# Fitting a minibinder to a glucose/ribitol dehydrogenase

A lysine stood out on one helix of the target, a glucose/ribitol dehydrogenase from Pentapetalae, offering a positive charge among acidic and hydrophobic neighbours.

Target sequence: MLCSVMVRLVGSVSSRIPITQNSCLHSRRLLTSRPSTGTSNNGVVGTTTCVLRRGSSSIHTFKAKAMRREDGERRFPPQHQDGQPGKEYLMDPLPIFSDPNYKPTNKLQGKVALVIGGDSGIGRAVCYSFAKEGATIAFTYVKDVEDIDAKYTLEIINDAKISNAGDPIAIPTDVRYDKNCKDVVDKVVATYGRIDVLVNNAAVQYETYTLDDITEERLERIFRTNIFSHFFMTRHAVKHMKPGSSIINTTSALGFSGSPKLIDYASTKGAIVNFTKSLAIFLVDKGIRVNGVAPGPIWTPLEAASLNDDDIATFGSEVPMNRAAQPVEIAPSYVFLASKDSSYYTGTFLHPDGGELDNAIPSVNNNNTINP

Starting minibinder, 63 residues: GYSYINEKGELKLIENVEQAEDFAVELTRVIHKNGGKRSEDSKEAMKLILEVYEELKEEEAAQ

The two are predicted to dock like this:
């Protein structure tokens, strides 16, 4: 059964969109309610309906319908966002962060988790899955740009958390700078008294068409966001992490292979690989495990804010599984690495990449031929 | 001002930045419940609420 979104927008003197109102009015929710006496029964009963209204104008319904299968060639609709970080609430389709069939087993009960870049994408799915497993969640986001995404992530954490978990906090911050990272850790410790799990996940990404695209300014921004932030967060957080704590660093399949379109991004992800290995050895005597997750193509705001339309059209077709994954498919790796189930894992990586790094060719029998 | 009717059928006003954010979150939740795909109508609704949101942010900054 399809749910409807009903929005009516009427500006008095603003850039109101009358044509938008008319096109929205053609989308209506199918109703199953009984008619009321003396009124049109065009209203939605027991449904997911939103109506935006200005003044005394009529109320109308925008109906969200299941898309017809028009064409299987394009993987995702045309879209692009100007600038990083990307905004998940603008994506089409929205990334999937939850599985209604997931059965939690309290793997993280009593743990405090700090998720860097937890408002959207993989970070949102990790926050949700950790909350479902009984963790208390703090996450960071970029103020203003990510305010809406952060608000939605707080909502879904509150819906998912167990009764014994603390209230989640969302911390607006710019993790490119060491002082800000210290302030984040201080706030988490002041609120919860501990940090058991640190997830370093914030990233930005830019495409490269010529080497001149990689300016000093761009390079500094991407290195500060993607790798300096891991150093800064870690050195402040480890002072409050006890034996049995876990650090999980988001790298990429591109930390283990190259990409001609993502030269600087892949370089930062390679740095995370060696940071993870080195830090694991350094912290082993403290009982702190350090591991990474190296995803392949995952449908996230990072991609919508960096890839051009042609690359969006084929996103995920380059891996053996011939599709992008959703954030919900990646979050279980983080639950595993945060829990005692991974007690013998340190300095290593999980590779939820649809076979991208494992390009084993099916065996060739009889004629030594590989299908082209 | 602007207003909306939420999932529970309640009339909500949009008079400040927080209330505009609440609508954007509400619309996002509804789209997610429908499998995450957007219709042209929901795209246009989101575009328009973002214009309202930016107007309200400018008004609050001017205080």
């Amino acid at each position: 059964m399809l749910c409807s979104v009903m929005v009516r927008l009427v500006g008095s003197v603003s850039s109101r969109i009358p044509i938008t109102q008319n096109s929205c009015l053609h989308s209506r929710r199918l109703l199953t309610s009984r008619p009321s006496t003396g009124t049109s029964n065009n209203g939605v009963v027991g449904t997911t309906t939103c109506v935006l209204r200005r003044g005394s104008s009529s109320i109308h319904t925008f109906k969200a319908k299941a898309m017809r299968r028009e064409d299987g060639e394009r993987r995702f609709p045309p879209q692009h966002q100007d600038g990083q970080p990307g905004k998940e609430y603008l994506m089409d389709p929205l990334p999937i962060f939850s599985d209604p069939n997931y059965k939690p087993t309290n793997k993280l009960q009593g743990k405090v988790a700090l998720v860097i870049g937890g408002d959207s994408g993989i970070g949102r799915a990790v926050c949700y899955s950790f909350a479902k497993e009984g963790a208390t969640i703090a996450f960071t986001y970029v103020k203003d740009v990510e305010d809406i995404d952060a608000k939605y992530t707080l909502e879904i954490i509150n819906d998912a958390k167990i009764s014994n978990a603390g209230d989640p906090i969302a911390i607006p911050t710019d993790v490119r700078y060491d002082k800000n990272c210290k302030d984040v850790v201080d706030k988490v410790v002041a609120t919860y008294g501990r940090i058991d799990v640190l997830v370093n996940n914030a990233a930005v990404q830019y495409e490269t068409y010529t080497l001149d695209d990689i300016t000093e300014e761009r390079l500094e921004r991407i290195f500060r966001t993607n790798i300096f932030s891991h150093f800064f967060m870690t050195r402040h957080a480890v002072k409050h992490m006890k034996p049995g704590s876990s650090i999980i660093n988001t790298t990429s399949a591109l930390g283990f292979s190259g990409s001609p379109k993502l030269i600087d991004y892949a370089s930062t992800k390679g740095a995370i690989v060696n940071f993870t290995k080195s830090l694991a050895i350094f912290l082993v005597d403290k009982g702190i495990r350090v591991n990474g997750v190296a995803p392949g193509p995952i449908w996230t705001p990072l991609e919508a804010a960096s890839l051009n339309d042609d690359d969006i059209a084929t996103f995920g077709s380059e891996v053996p599984m011939n599709r992008a994954a959703q954030p919900v498919e990646i979050a279980p790796s983080y639950v595993f690495l945060a829990s005692k189930d991974s007690s013998y894992y340190t300095g290593t990586f999980l590779h939820p990449d649809g076979g991208e790094l494992d390009n084993a060719i099916p065996s060739v029998n009889n004629n030594n031929t590989i299908n082209p | 001002g602007y207003s909306y009717i939420n999932e529970k059928g309640e009339l909500k006003l949009i008079e400040n930045v927080e209330q505009a954010e609440d609508f954007a979150v509400e619309l996002t939740r509804v789209i997610h419940k429908n499998g995450g795909k957007r219709s042209e109508d929901s795209k246009e609704a989101m575009k328009l609420i973002l214009e309202v949101y930016e107007e309200l942010k400018e008004e609050e900054a001017a205080q």

Nothing here was measured: all structures and outcomes were computed predictions.

That lysine, target K151, formed salt bridges with E21 and D22 in the binder's first helix. The binder's following loop and second helix met the target stretch from Y89 to L94. Each candidate below was a mutated copy of the parent, the best binder so far. Residues numbered above 63 always belong to the target.

## G to Y at position 1, H to E at position 32

Per the model, these mutations probably left affinity unaltered, and the parent stayed. Binder position 1 had no stable contact either way. In the first helix, E32 still lay against target F97 and added a hydrogen bond to Y152, without evident benefit.

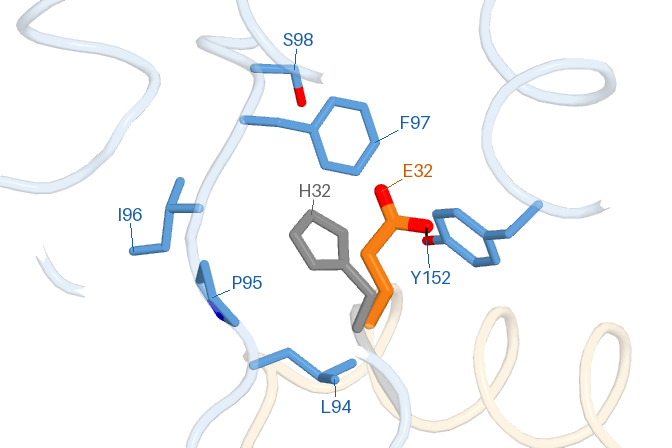
H to E at position 32 (old side chain gray, new orange), with target F97 and Y152 (blue). These views use one predicted model apiece and draw its polar contacts as dashes; the discussion ignores those that don't recur across predictions.

## F to L at position 23, Y to R at position 53

The predicted call on this pair was better, making it the new parent. In the first helix, L23 only grazed target V7, whereas phenylalanine had rested against target V7 and L52. In the second, R53 preserved tyrosine's contact with I148. Binder E21 gained packing against K151 as the pose shifted, but neither mutation could be credited alone.

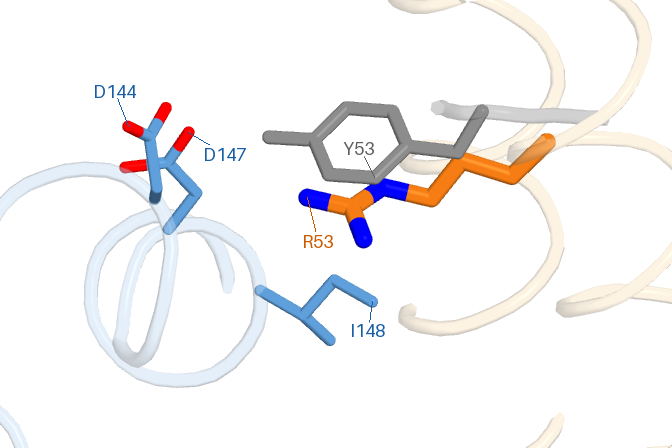
Y to R at position 53, with target D144, D147 and I148.

## L to K at position 23, L to F at position 56

The computed binding outlook was likely neutral, leaving the parent unchanged. Binder K23 gave up a marginal contact with target V7, and position 56 in the second helix never settled against the target.

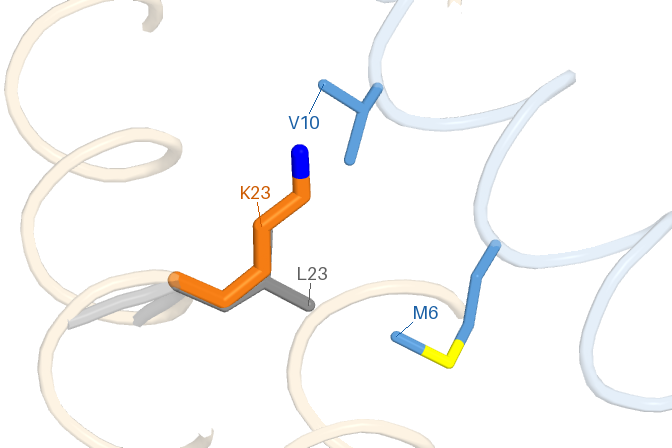
L to K at position 23, with target M6 and V10, the old binder overlaid on the new pose.

## Y to M at position 2, L to E at position 48, L to F at position 50

With these three mutations, the binder's predicted grip loosened greatly, and they were discarded. Position 2, on the first strand, lost target L9. In the second helix, E48 exchanged that same leucine for a salt bridge with target R54, while F50 scarcely reached Y89. The combined loss of hydrophobic packing may have outweighed the new charge pair.

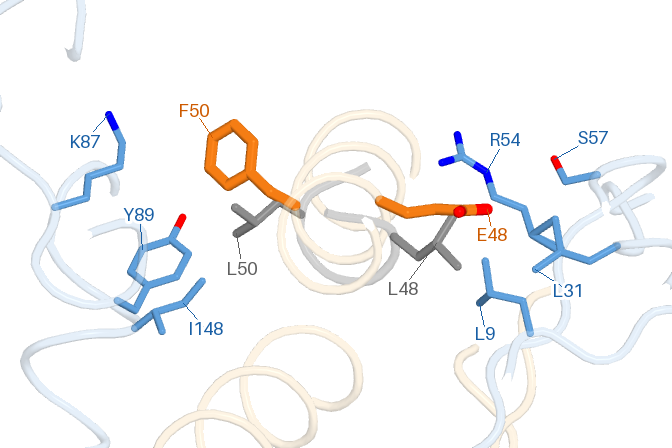
L to E at position 48 and L to F at position 50, with target L9, R54 and Y89.

## N to D at position 34, K to R at position 43, M to I at position 46

Per the model, this set probably lowered affinity, so the parent remained. Binder position 34 stayed peripheral, while in the second helix R43 retained the salt bridge to D92 and I46 met both Y89 and L90. Binder R38 lost its packing against M91, but the contacts offered no clear explanation.

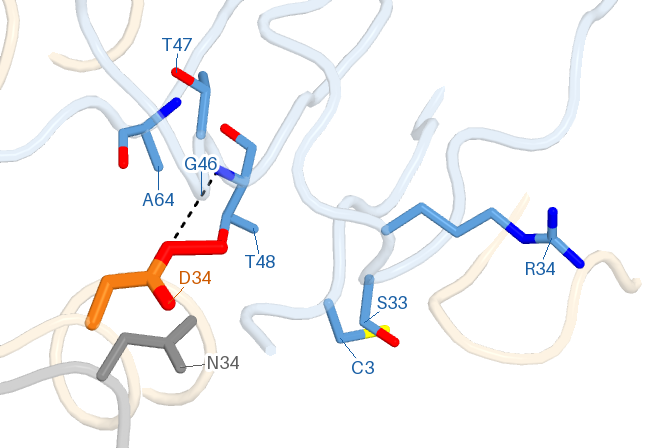
N to D at position 34, with target C3, G46 and A64.

## V to N at position 25, R to F at position 38

The computed call was far worse, and the pair was dropped. In the parent, V25 of the first helix sat against target K151 and Y152, while loop residue R38 hydrogen-bonded to the backbone of Y89 and M91. The candidate could not be placed reliably, so the cost of burying a polar asparagine was only one possible cause.

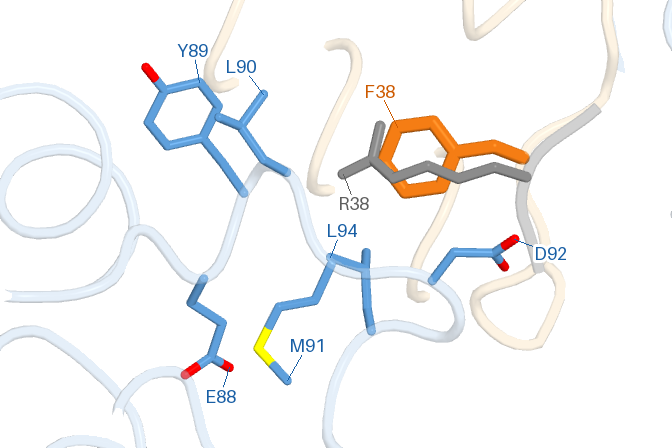
R to F at position 38, overlaid on the parent's pose, with target Y89, M91 and D92.

## G to N at position 1

The predicted binding outlook was likely neutral, and glycine stayed. The binder's terminal residue brushed target G11 and S12 before and target V10 afterwards, apparently too lightly to matter.

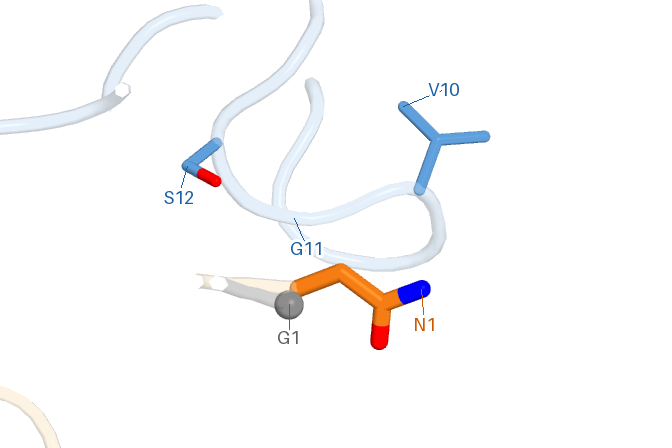
G to N at position 1, with target V10, G11 and S12, the old binder overlaid on the new pose.

## Y to V at position 2, G to D at position 36

So altered, the binder had a much looser modelled grip, and the parent stood. Binder V2 lost target L9. Loop residue G36 had formed a backbone-to-backbone hydrogen bond with L94, whereas D36 merely skimmed P93. Glycine allows backbone angles that other residues resist and may have enabled that bond, although its mutation was never tested alone.

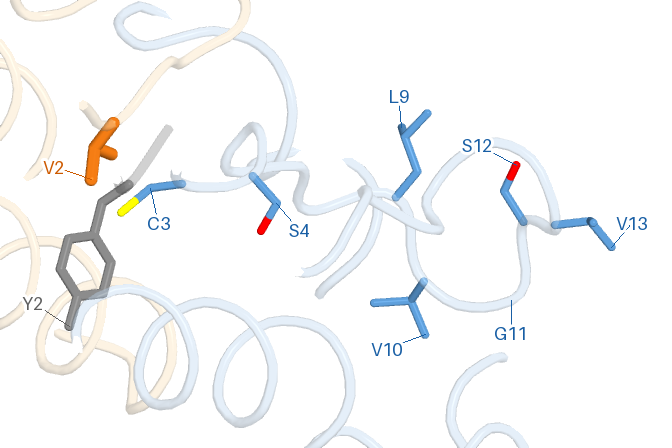
Y to V at position 2, with target L9, V10 and G11.

## I to A at position 31, L to F at position 48

The model suggested that affinity probably did not change, and neither mutation was kept. In the first helix, the smaller A31 lost most contact with L94; in the second, F48 left target L9. These contacts seemed dispensable here.

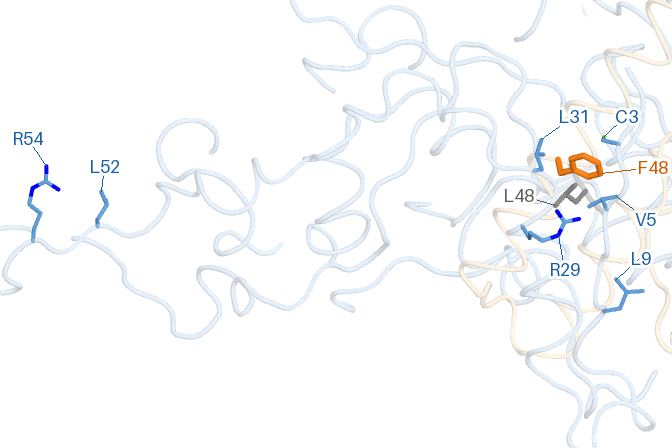
L to F at position 48, with target L9, L31 and R54.

## R to P at position 38

The predicted call was better, and this candidate became the parent. Proline surrendered arginine's hydrogen bonds to the target backbone and its packing against L90 and M91, keeping only D92. However, binder K37 gained a salt bridge to D92, and both K37 and K43 now pressed against that aspartate. Proline's restricted backbone may have held the loop in a favourable shape.

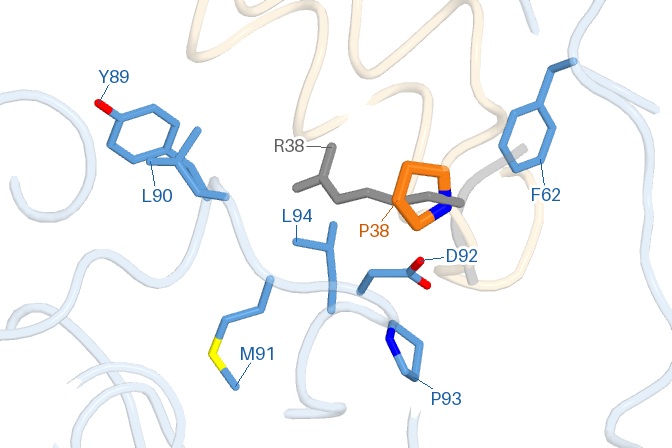
R to P at position 38, with target Y89, M91 and D92.

## L to V at position 48

The modelled binding outlook was likely neutral, so leucine remained. The shorter valine lost target L9 and only grazed target V7 and L30, again suggesting that packing from position 48 contributed little.

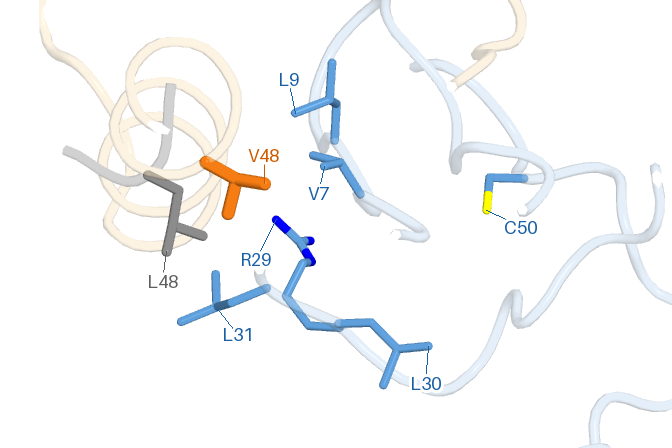
L to V at position 48, with target V7, L9 and L30.

## L to F at position 23, K to F at position 37, L to A at position 50

These mutations tightened the binder's predicted grip, and all three entered the parent. The restored F23 reached target L9 as well as V7. In the loop, F37 traded the D92 salt bridge for target M67 and P93, nonpolar partners suited to an aromatic ring. Binder A50 largely released Y89, while R53 gained salt bridges to D144 and D147. A smaller side chain may have let the second helix resettle, but the three contributions could not be separated.

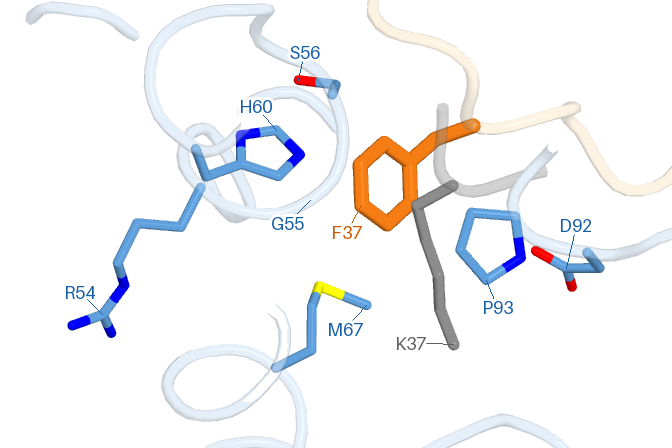
K to F at position 37, with target M67, D92 and P93.

## I to L at position 5, V to Y at position 25

Per the model, this pair probably lowered affinity sharply, and it was set aside. Strand position 5 remained marginal. Binder Y25 kept K151 and Y152 and added E155, yet three binder-to-target salt bridges disappeared: E21 to K151, R29 to E155 and R53 to D144. The bulky ring plausibly displaced the helices.

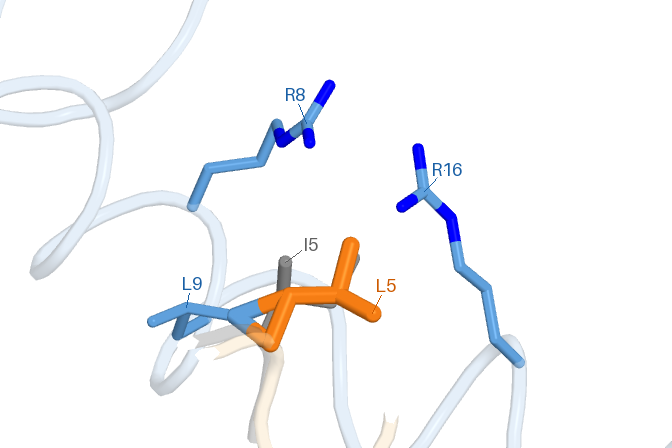
I to L at position 5, with target R8 and L9, the old binder overlaid on the new pose.

## Y to H at position 2, V to S at position 25, F to W at position 37

The computed call was worse, leaving the parent in place. Binder H2 lost target L9, and S25 replaced valine's packing with a hydrogen bond to E155. Binder W37 retained P93 but exchanged target M67 for target H60 and P77. The bridge from binder E21 to K151 also broke, so poorer seating on the target helix may have contributed.

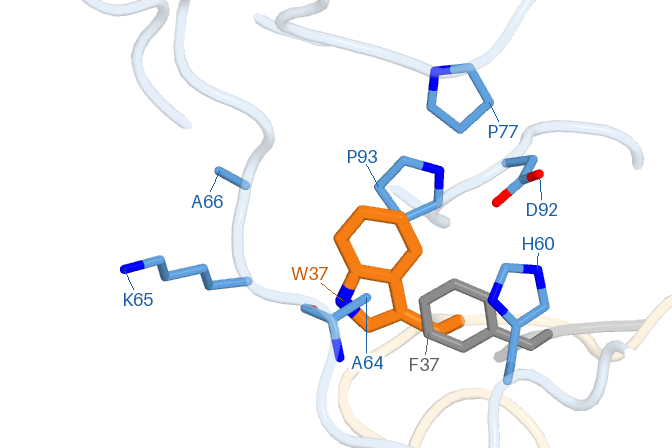
F to W at position 37, with target H60, P77 and P93.

## Y to I at position 2, F to K at position 37

The expected binding outlook was likely neutral, and the parent was retained. Binder I2 lost target L9, while K37 abandoned target M67 and P93 to recover the D92 salt bridge. The loop apparently had two workable ways to engage the target.

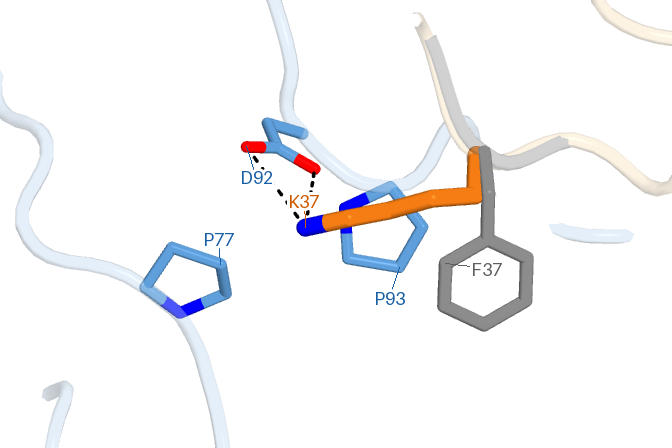
F to K at position 37, with target D92 and P93, the old binder overlaid on the new pose.

## V to P at position 25

This single mutation greatly loosened the predicted grip, and valine stayed. Where valine had nestled against K151 and Y152, proline yielded no dependable pose. Lacking a backbone amide hydrogen, it probably disrupted the binder's first helix.

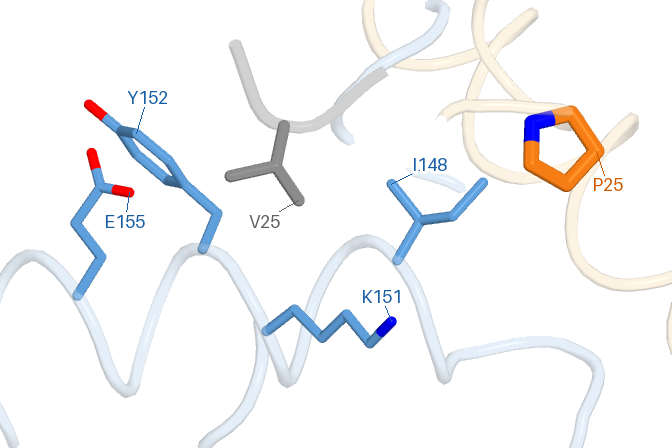
V to P at position 25, overlaid on the parent's pose, with target K151 and Y152.

## What the target wanted from a binder

The best design carried K to F at position 37, R to P at position 38, L to A at position 50 and Y to R at position 53. It was predicted to be far better than the start, with a confidently modelled interface.

Final sequence: GYSYINEKGELKLIENVEQAEDFAVELTRVIHKNGGFPSEDSKEAMKLIAEVREELKEEEAAQ

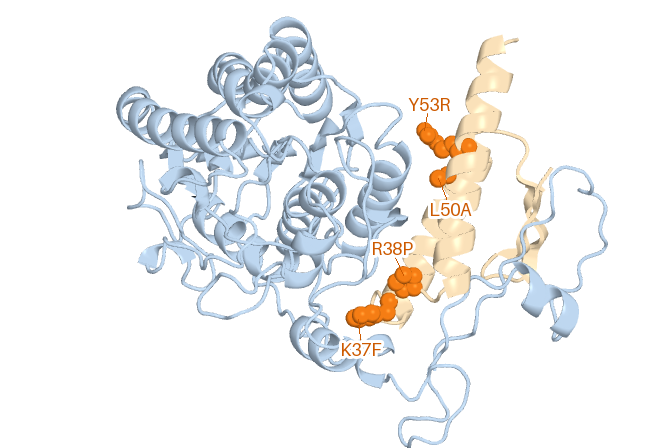
The final complex, target pale blue and binder pale orange, with side chains that differ from the start as orange spheres.

The predictions favoured a first helix with compact, nonpolar V25 against target K151 and Y152, flanked by complementary charges: binder E21 and D22 for K151, and binder R29 for E155. In the binder's loop, they favoured G36 for backbone bonding to L94, proline at 38, and either phenylalanine or lysine at 37. The preferred second helix placed K43 at D92, M46 against Y89 and R53 at D144 and D147, with a small alanine at 50. Of the retained mutations, only the proline was shown to help by itself.

Binder positions 1, 2 and 48 tolerated some variation. The predictions argued most directly against proline at 25. Candidates with a polar or bulky residue there, aspartate at 36, or E48 together with F50 also fared poorly, although each carried other mutations.